Nanobody design against a HicB-like antitoxin

The target was the HicB-like antitoxin of toxin-antitoxin system domain-containing protein from Fastidiosibacteraceae.

Target sequence: MRGDLMKYNINIQEDSNGEYLVTFPDVPEAVTTVEKLTELHTQAADALVSAFDFYIEDKKPIPIPQNIGVDYITLPVGLAAKVYLYNEWLASNLKKTDIASKIGIAPSNLDRLFNLRYRSKIEAIEQALGAFDKHLDIRVI

Starting nanobody, numbered sequentially along the chain: DVQLQESGGGLVQAGGSLRLSCAASGSISDFKLMGWWRQAPGKEREFVARINRKGSTELADSVKGRFTISIDSAENTLALQMNRLKPEDTAVYYCFALLRRPYWGQGTQVTVSS

Predicted structure:
């Protein structure tokens, strides 16, 4: 996607329990429920992070959907940047220690960048992307 | 933190039965939803059955009338009773629990021979 926000399709179904079941066509491992639709963005993001952990553990690329329908959620920008960083690292076949050395940071600081639950500074994420000759492009829409 | 451990998978002839169990390492009393998903080779992971804290259940159309989901709160386990198994039910079955966040088991293989 040429600078598009990272969006994930959702399916929302009211079940027999009076709650809403939320599933993600592009990430089958992600599932959550919400009692009220005002909780959707937070619960959906948490479900996606938990599902992405499986991809990271398996060393598989995290899916980035190409076709976005009517119902979707947008990942928070910090999380989206970390997903891009992980996919770039995975595609590079470089070891984390080599990257940490190349950009001059401690290995533990690099490990935090790959931890989707750790809130990393955008500057640190961009610095790490620099190891792959990549840069973040920022747009307000 | 909660860990989920599936058991009870195996090889069974068509028409047979299996009972899957999922043991949770932490309390599940606060769960919002528990259930089973499955993944056959070359296919996406698909929903099988879920149960909420009030005991209300939902099953996929393909397994309605054959599968039953239940929770044993005293033993902190989720069960899936699978009857009249078909070769199409062959898959890895994953336990799922939604507490404050989702947790998945590592899966147990079910193989149904014709």
């Amino acid at each position: 996607m040429r600078g598009d926000l990272m969006k994930y399709n959702i399916n929302i179904q009211e079940d027999s329990n009076g709650e809403y079941l939320v599933t993600f066509p592009d990430v089958p491992e992600a599932v959550t429920t919400v009692e009220k639709l005002t909780e959707l963005h937070t619960q959906a993001a948490d479900a996606l992070v938990s599902a992405f952990d499986f991809y990271i553990e398996d060393k598989k690329p995290i899916p980035i959907p190409q076709n976005i329908g009517v119902d979707y959620i947008t990942l928070p920008v910090g999380l989206a940047a970390k997903v891009y960083l992980y996919n770039e690292w995975l595609a590079s076949n470089l070891k984390k220690t080599d990257i940490a050395s190349k950009i001059g940071i401690a290995p533990s600081n690099l490990d935090r960048l790959f931890n989707l639950r750790y809130r990393s500074k955008i500057e640190a994420i961009e610095q790490a992307l620099g190891a792959f000759d990549k840069h973040l492009d920022i747009r307000v829409i | 933190d909660v860990q989920l451990q599936e058991s009870g998978g195996g090889l069974v002839q068509a028409g047979g039965s299996l009972r899957l169990s999922c043991a949770a390492s932490g309390s599940i009393s606060d769960f919002k939803l528990m259930g089973w998903w499955r993944q056959a080779p070359g296919k996406e992971r698909e929903f099988v059955a879920r149960i909420n804290r009030k005991g209300s259940t939902e099953l996929a159309d393909s397994v309605k009338g054959r599968f039953t989901i239940s929770i044993d709160s005293a033993e902190n386990t989720l069960a899936l009773q699978m009857n009249r198994l078909k070769p199409e039910d062959t898959a890895v079955y994953y336990c799922f629990a939604l507490l404050r966040r989702p947790y998945w088991g590592q899966g147990t293989q079910v193989t149904v021979s014709s």

Every structure here, and every gain, loss or tie, is a computed prediction rather than a measurement.

1. The first design paired S56T in the nanobody's CDR2 with F96Y in CDR3, and it scored level with the starting sequence. Tyrosine kept the phenylalanine's packing against target V31 and added a hydrogen bond to that residue's backbone, while position 56 remained at the fringe, near target S16. The extra bond brought the pair no clear benefit, so the starting design remained the current lead.

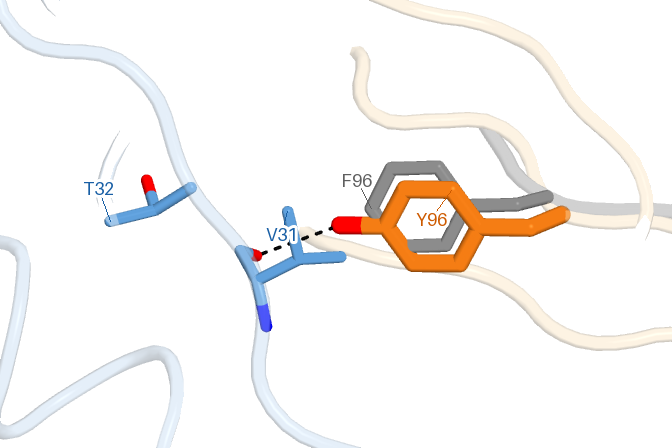
F96Y near target V31 and T32, with the old side chain in gray, the new one in orange and target residues in blue. In every panel, a dashed line is a polar contact in that particular model; the description keeps to bonds found in a majority of the models.

2. R50A, in CDR2, scored below the current lead. The arginine had formed a salt bridge with target D15 and rested against target L21, both on strands. Alanine has neither the charge nor the reach for those jobs, which may be why the design could not be placed reliably on the target.

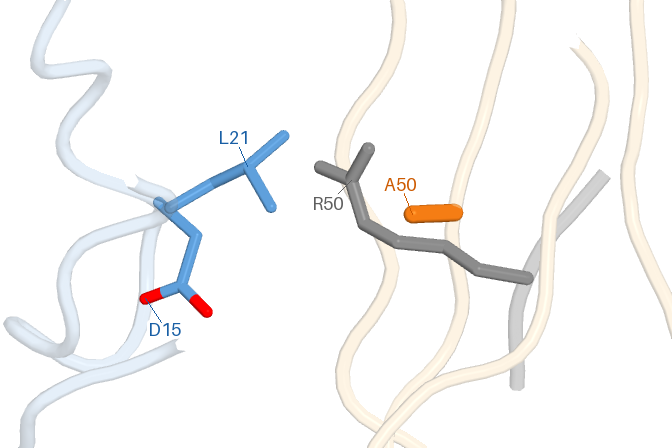
R50A beside target D15 and L21.

3. With E58K, also in CDR2, the design scored below the current lead. Glutamate had made hydrogen bonds to both the side chain and the backbone of target S16, a loop residue. Lysine cannot accept hydrogen bonds as a carboxylate does, a plausible reason that no dependable binding arrangement was predicted.

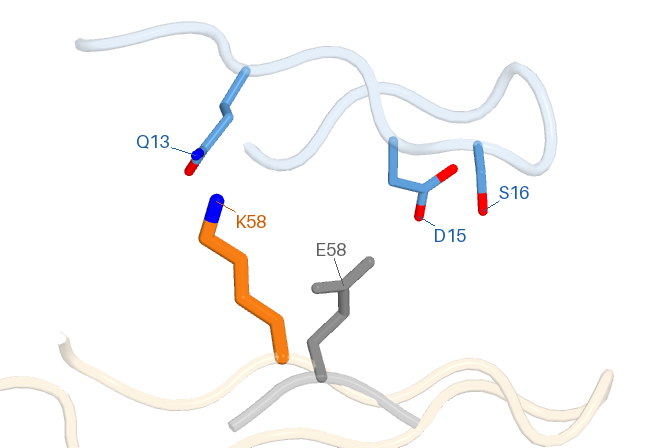
E58K with target Q13, D15 and S16.

4. Two prolines, L33P in CDR1 and E58P in CDR2, together scored below the current lead. Binder L33 had only grazed target L21 and T33, whereas E58 had supplied the bonds to target S16. The position of the new design was uncertain. Proline removes that carboxylate and restricts the backbone at both sites, but the cost could not be assigned to either mutation.

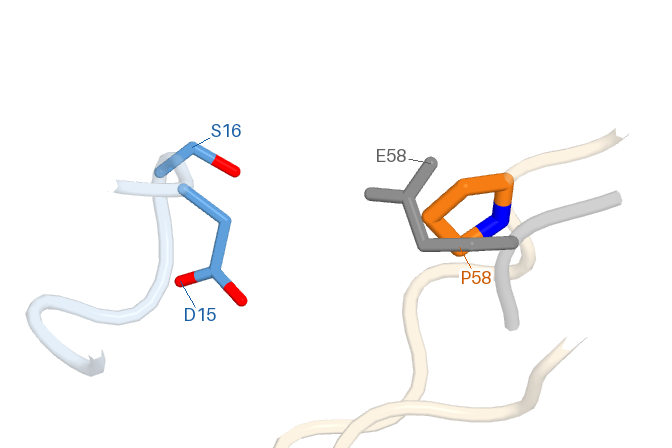
E58P next to target D15 and S16.

5. F96K in CDR3 scored below the current lead. It replaced a ring lying against target V31 with a flexible, charged chain, and no convincing complex emerged. Since tyrosine had been tolerated here in design 1, this nonpolar contact seemed to prefer an aromatic side chain.

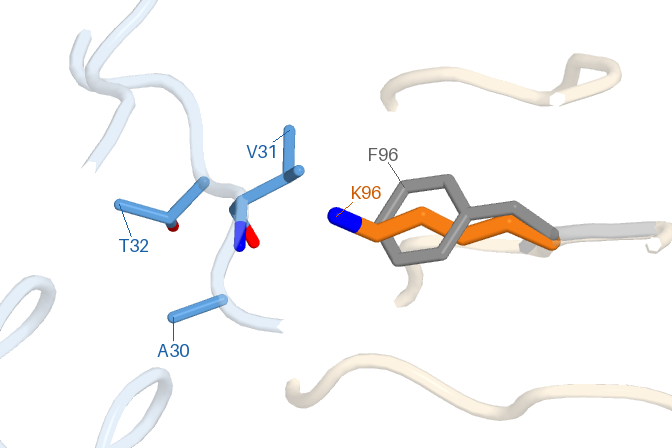
F96K near target A30, V31 and T32, with the variant overlaid on the earlier design's pose.

6. Combining K32R in CDR1 with S56H in CDR2 gave a design that scored above the current lead and replaced it. Both old side chains had made only glancing contact. Arginine, which offers more hydrogen-bond donors than lysine, bonded to target T32, Q43 and the backbone of target T33. The larger histidine settled against target N17, and binder P102 gained contact with target F54. Either mutation, or both, could have supplied the improvement.

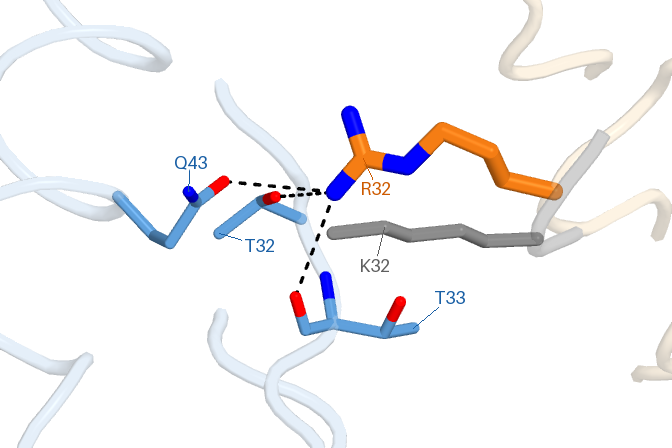
K32R with target T32, T33 and Q43.

7. P102N, in CDR3, scored above the current lead and was carried forward. Proline had leaned on the target's helical S50 and F54. Asparagine gave up the F54 contact but still touched target S50, now with a hydrogen bond from the binder's backbone, and it also bonded to the backbone of target E29 and V31. A small amide probably suited the available backbone groups of this loop, which proline's side chain could not engage.

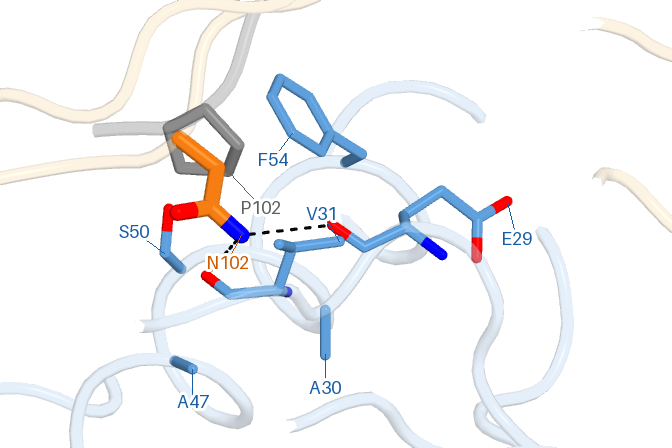
P102N among target E29, A30, V31, A47, S50 and F54.

8. At the same position, N102F scored below the current lead. The ring packed against target V31 and S50, and its backbone bonded to target D46 and S50, but the asparagine's bonds to the loop disappeared and the nanobody shifted. Binder R32 traded its bond with target Q43 for a salt bridge with E39, while framework residues W37 and R45 met target E29. Binder R50 lost both target D15 and L21. The new contacts apparently did not make up for those given away.

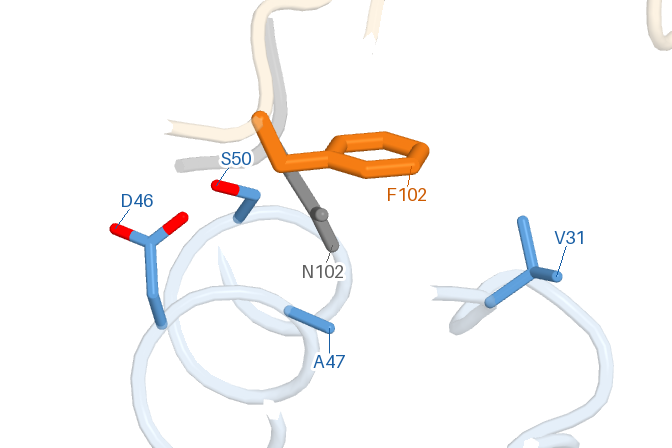
N102F with target V31, D46, A47 and S50, with the old binder superimposed on the new pose.

9. The design carrying L98E in CDR3 scored below the current lead. Leucine had packed against target T32. Glutamate kept that contact and added hydrogen bonds to target T32 and T33, yet binder N102 lost its bond to the backbone of target E29. That loss, or the cost of partly burying a charge, may have outweighed the additions.

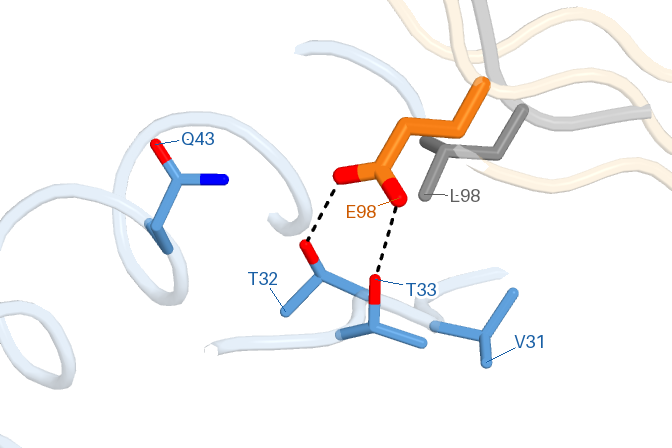
L98E beside target V31, T32, T33 and Q43.

10. L33Y in CDR1, made together with H56K in CDR2, scored far below the current lead. In the lead, binder L33 rested on target T33, and H56 both touched and hydrogen-bonded to target N17. The double mutant had no trustworthy placement. Crowding by tyrosine and loss of the histidine ring were both possible causes, and neither was tested alone.

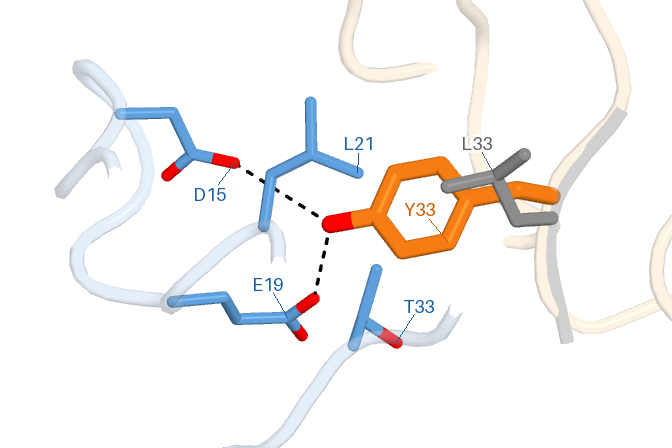
L33Y near target D15, E19, L21 and T33.

11. L98Y in CDR3 scored far below the current lead. It put a large, rigid ring where leucine had fitted against target T32, and the prediction did not settle on a reliable complex. Together with the glutamate result, this suggested a site sensitive to both shape and polarity.

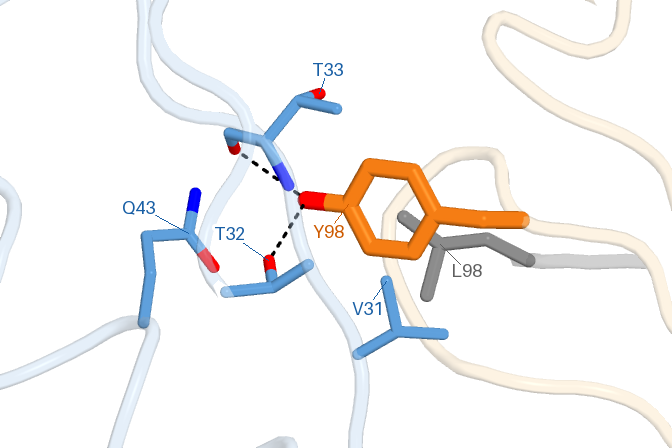
L98Y with target V31, T32, T33 and Q43.

12. The pairing of L33V in CDR1 and E58A in CDR2 scored far below the current lead. Valine shortened the side chain touching target T33. Alanine removed a glutamate that bonded to target S16 and lay against target D15, despite their shared negative charge. How this design would dock was unclear. Its mutations could not be separated, though every design that replaced E58 had fallen behind.

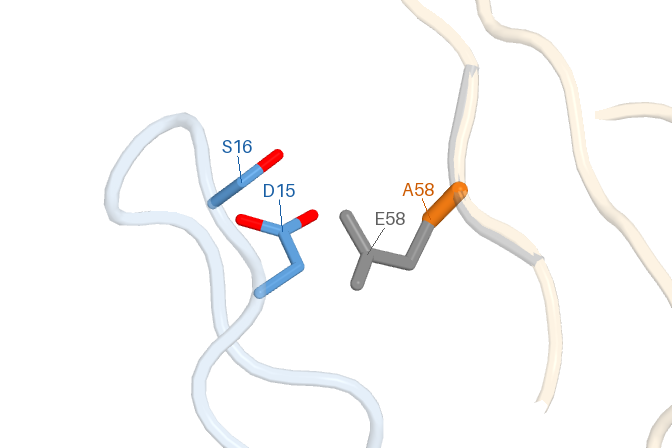
E58A near target D15 and S16, with the variant overlaid on the earlier design's pose.

13. On its own, L33M in CDR1 scored above the current lead and took its place. Methionine packed against target T33 just as leucine had, so the contacts did not explain the gain. An unbranched, flexible nonpolar chain may simply have fitted that strand more comfortably.

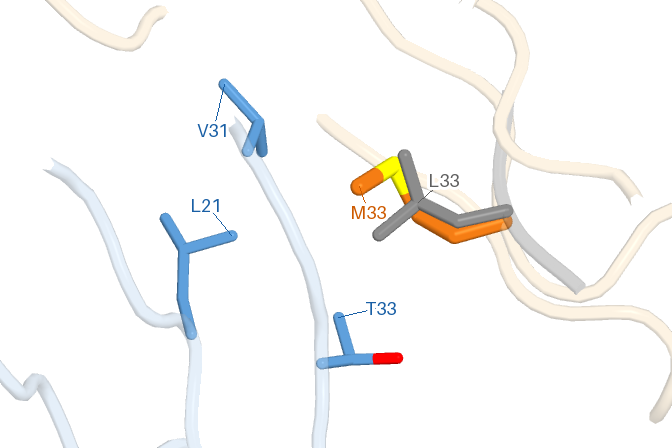
L33M alongside target L21, V31 and T33.

14. R50K in CDR2 scored above the current lead and was kept. Lysine preserved both the salt bridge with target D15 and the packing against target L21, leaving no obvious contact to account for its advantage. Set beside the alanine in design 2, it suggested that this site needed a long, positively charged side chain.

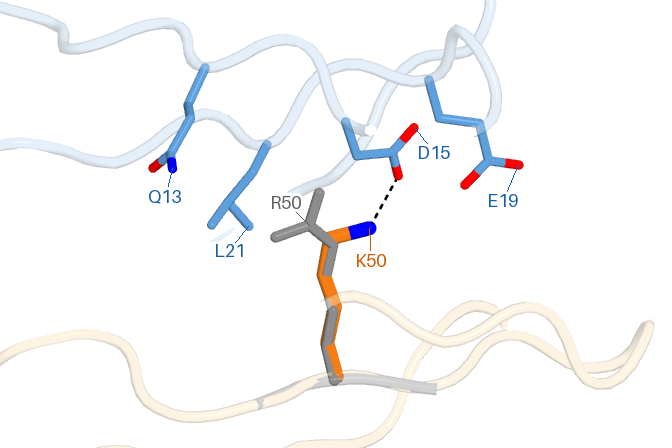
R50K with target Q13, D15, E19 and L21.

15. With L98K in CDR3, the design scored far below the current lead. Lysine retained the leucine's packing on target T32 and added a hydrogen bond to it, but binder N102 again lost its bond to the backbone of target E29. Both charges and an aromatic ring had now fared worse here, pointing to a preference for a medium-sized nonpolar residue.

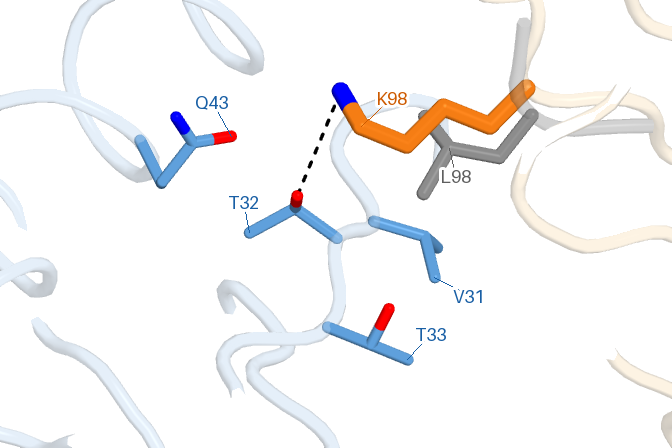
L98K near target V31, T32, T33 and Q43.

16. N52K, in CDR2, scored far below the current lead. Asparagine had only brushed target E19, whereas lysine packed against it and formed salt bridges with target D15 and E19. Binder L98 also picked up target T33. However, binder K50 lost contact with target L21, and binder N102 lost its backbone bond to target S50. The added lysine may have disturbed a better existing fit.

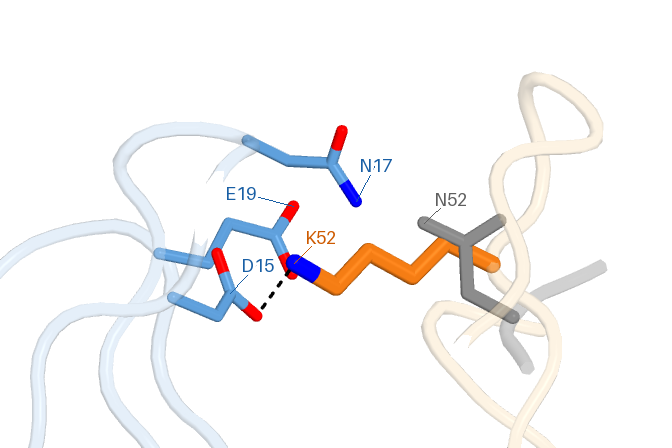
N52K with target D15, N17 and E19.

The best overall was design 14, carrying K32R, L33M, R50K, S56H and P102N. It scored far above the starting nanobody, and its interface was predicted with moderate confidence.

Final sequence: DVQLQESGGGLVQAGGSLRLSCAASGSISDFRMMGWWRQAPGKEREFVAKINRKGHTELADSVKGRFTISIDSAENTLALQMNRLKPEDTAVYYCFALLRRNYWGQGTQVTVSS

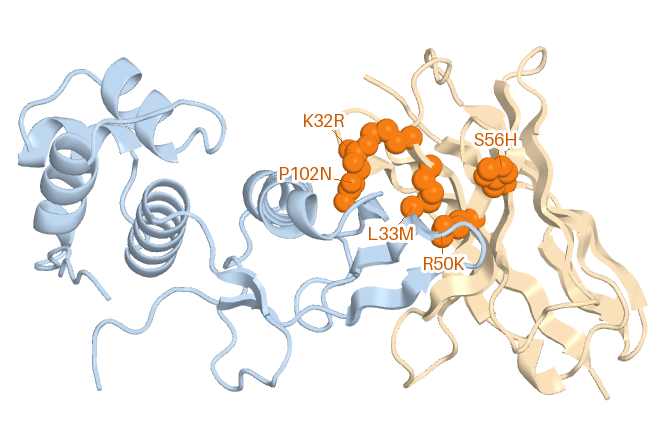
The whole final complex, with the target in pale blue, the binder in pale orange and side chains that differ from the start as orange spheres.

For this target, the predictions favor a long positive side chain at binder position 50, preferably lysine, to pair with target D15 and lie against L21. They also favor keeping binder E58 as a hydrogen-bond partner for target S16. At binder position 102, asparagine is preferred to proline or phenylalanine, bonding to the backbone of target E29 and V31 and contacting the helix at target S50. Binder R32, reaching target T33 and Q43, and binder H56, against target N17, are supported as a pair.

The favored nonpolar contacts are binder M33 on target T33, binder L98 on target T32 and an aromatic residue at binder position 96 on target V31. Framework W37, F47 and W104 extend the modelled packing across target L21, E29, V31 and F54, though they were never varied.

The predictions argue against removing the positive charge at binder position 50, replacing E58, putting lysine at 52 or 96, placing a charge or a large ring at 98, and adding a phenylalanine at 102. Extra hydrogen bonds and salt bridges were not favored when they came at the expense of the contacts made by binder residues 50 and 102.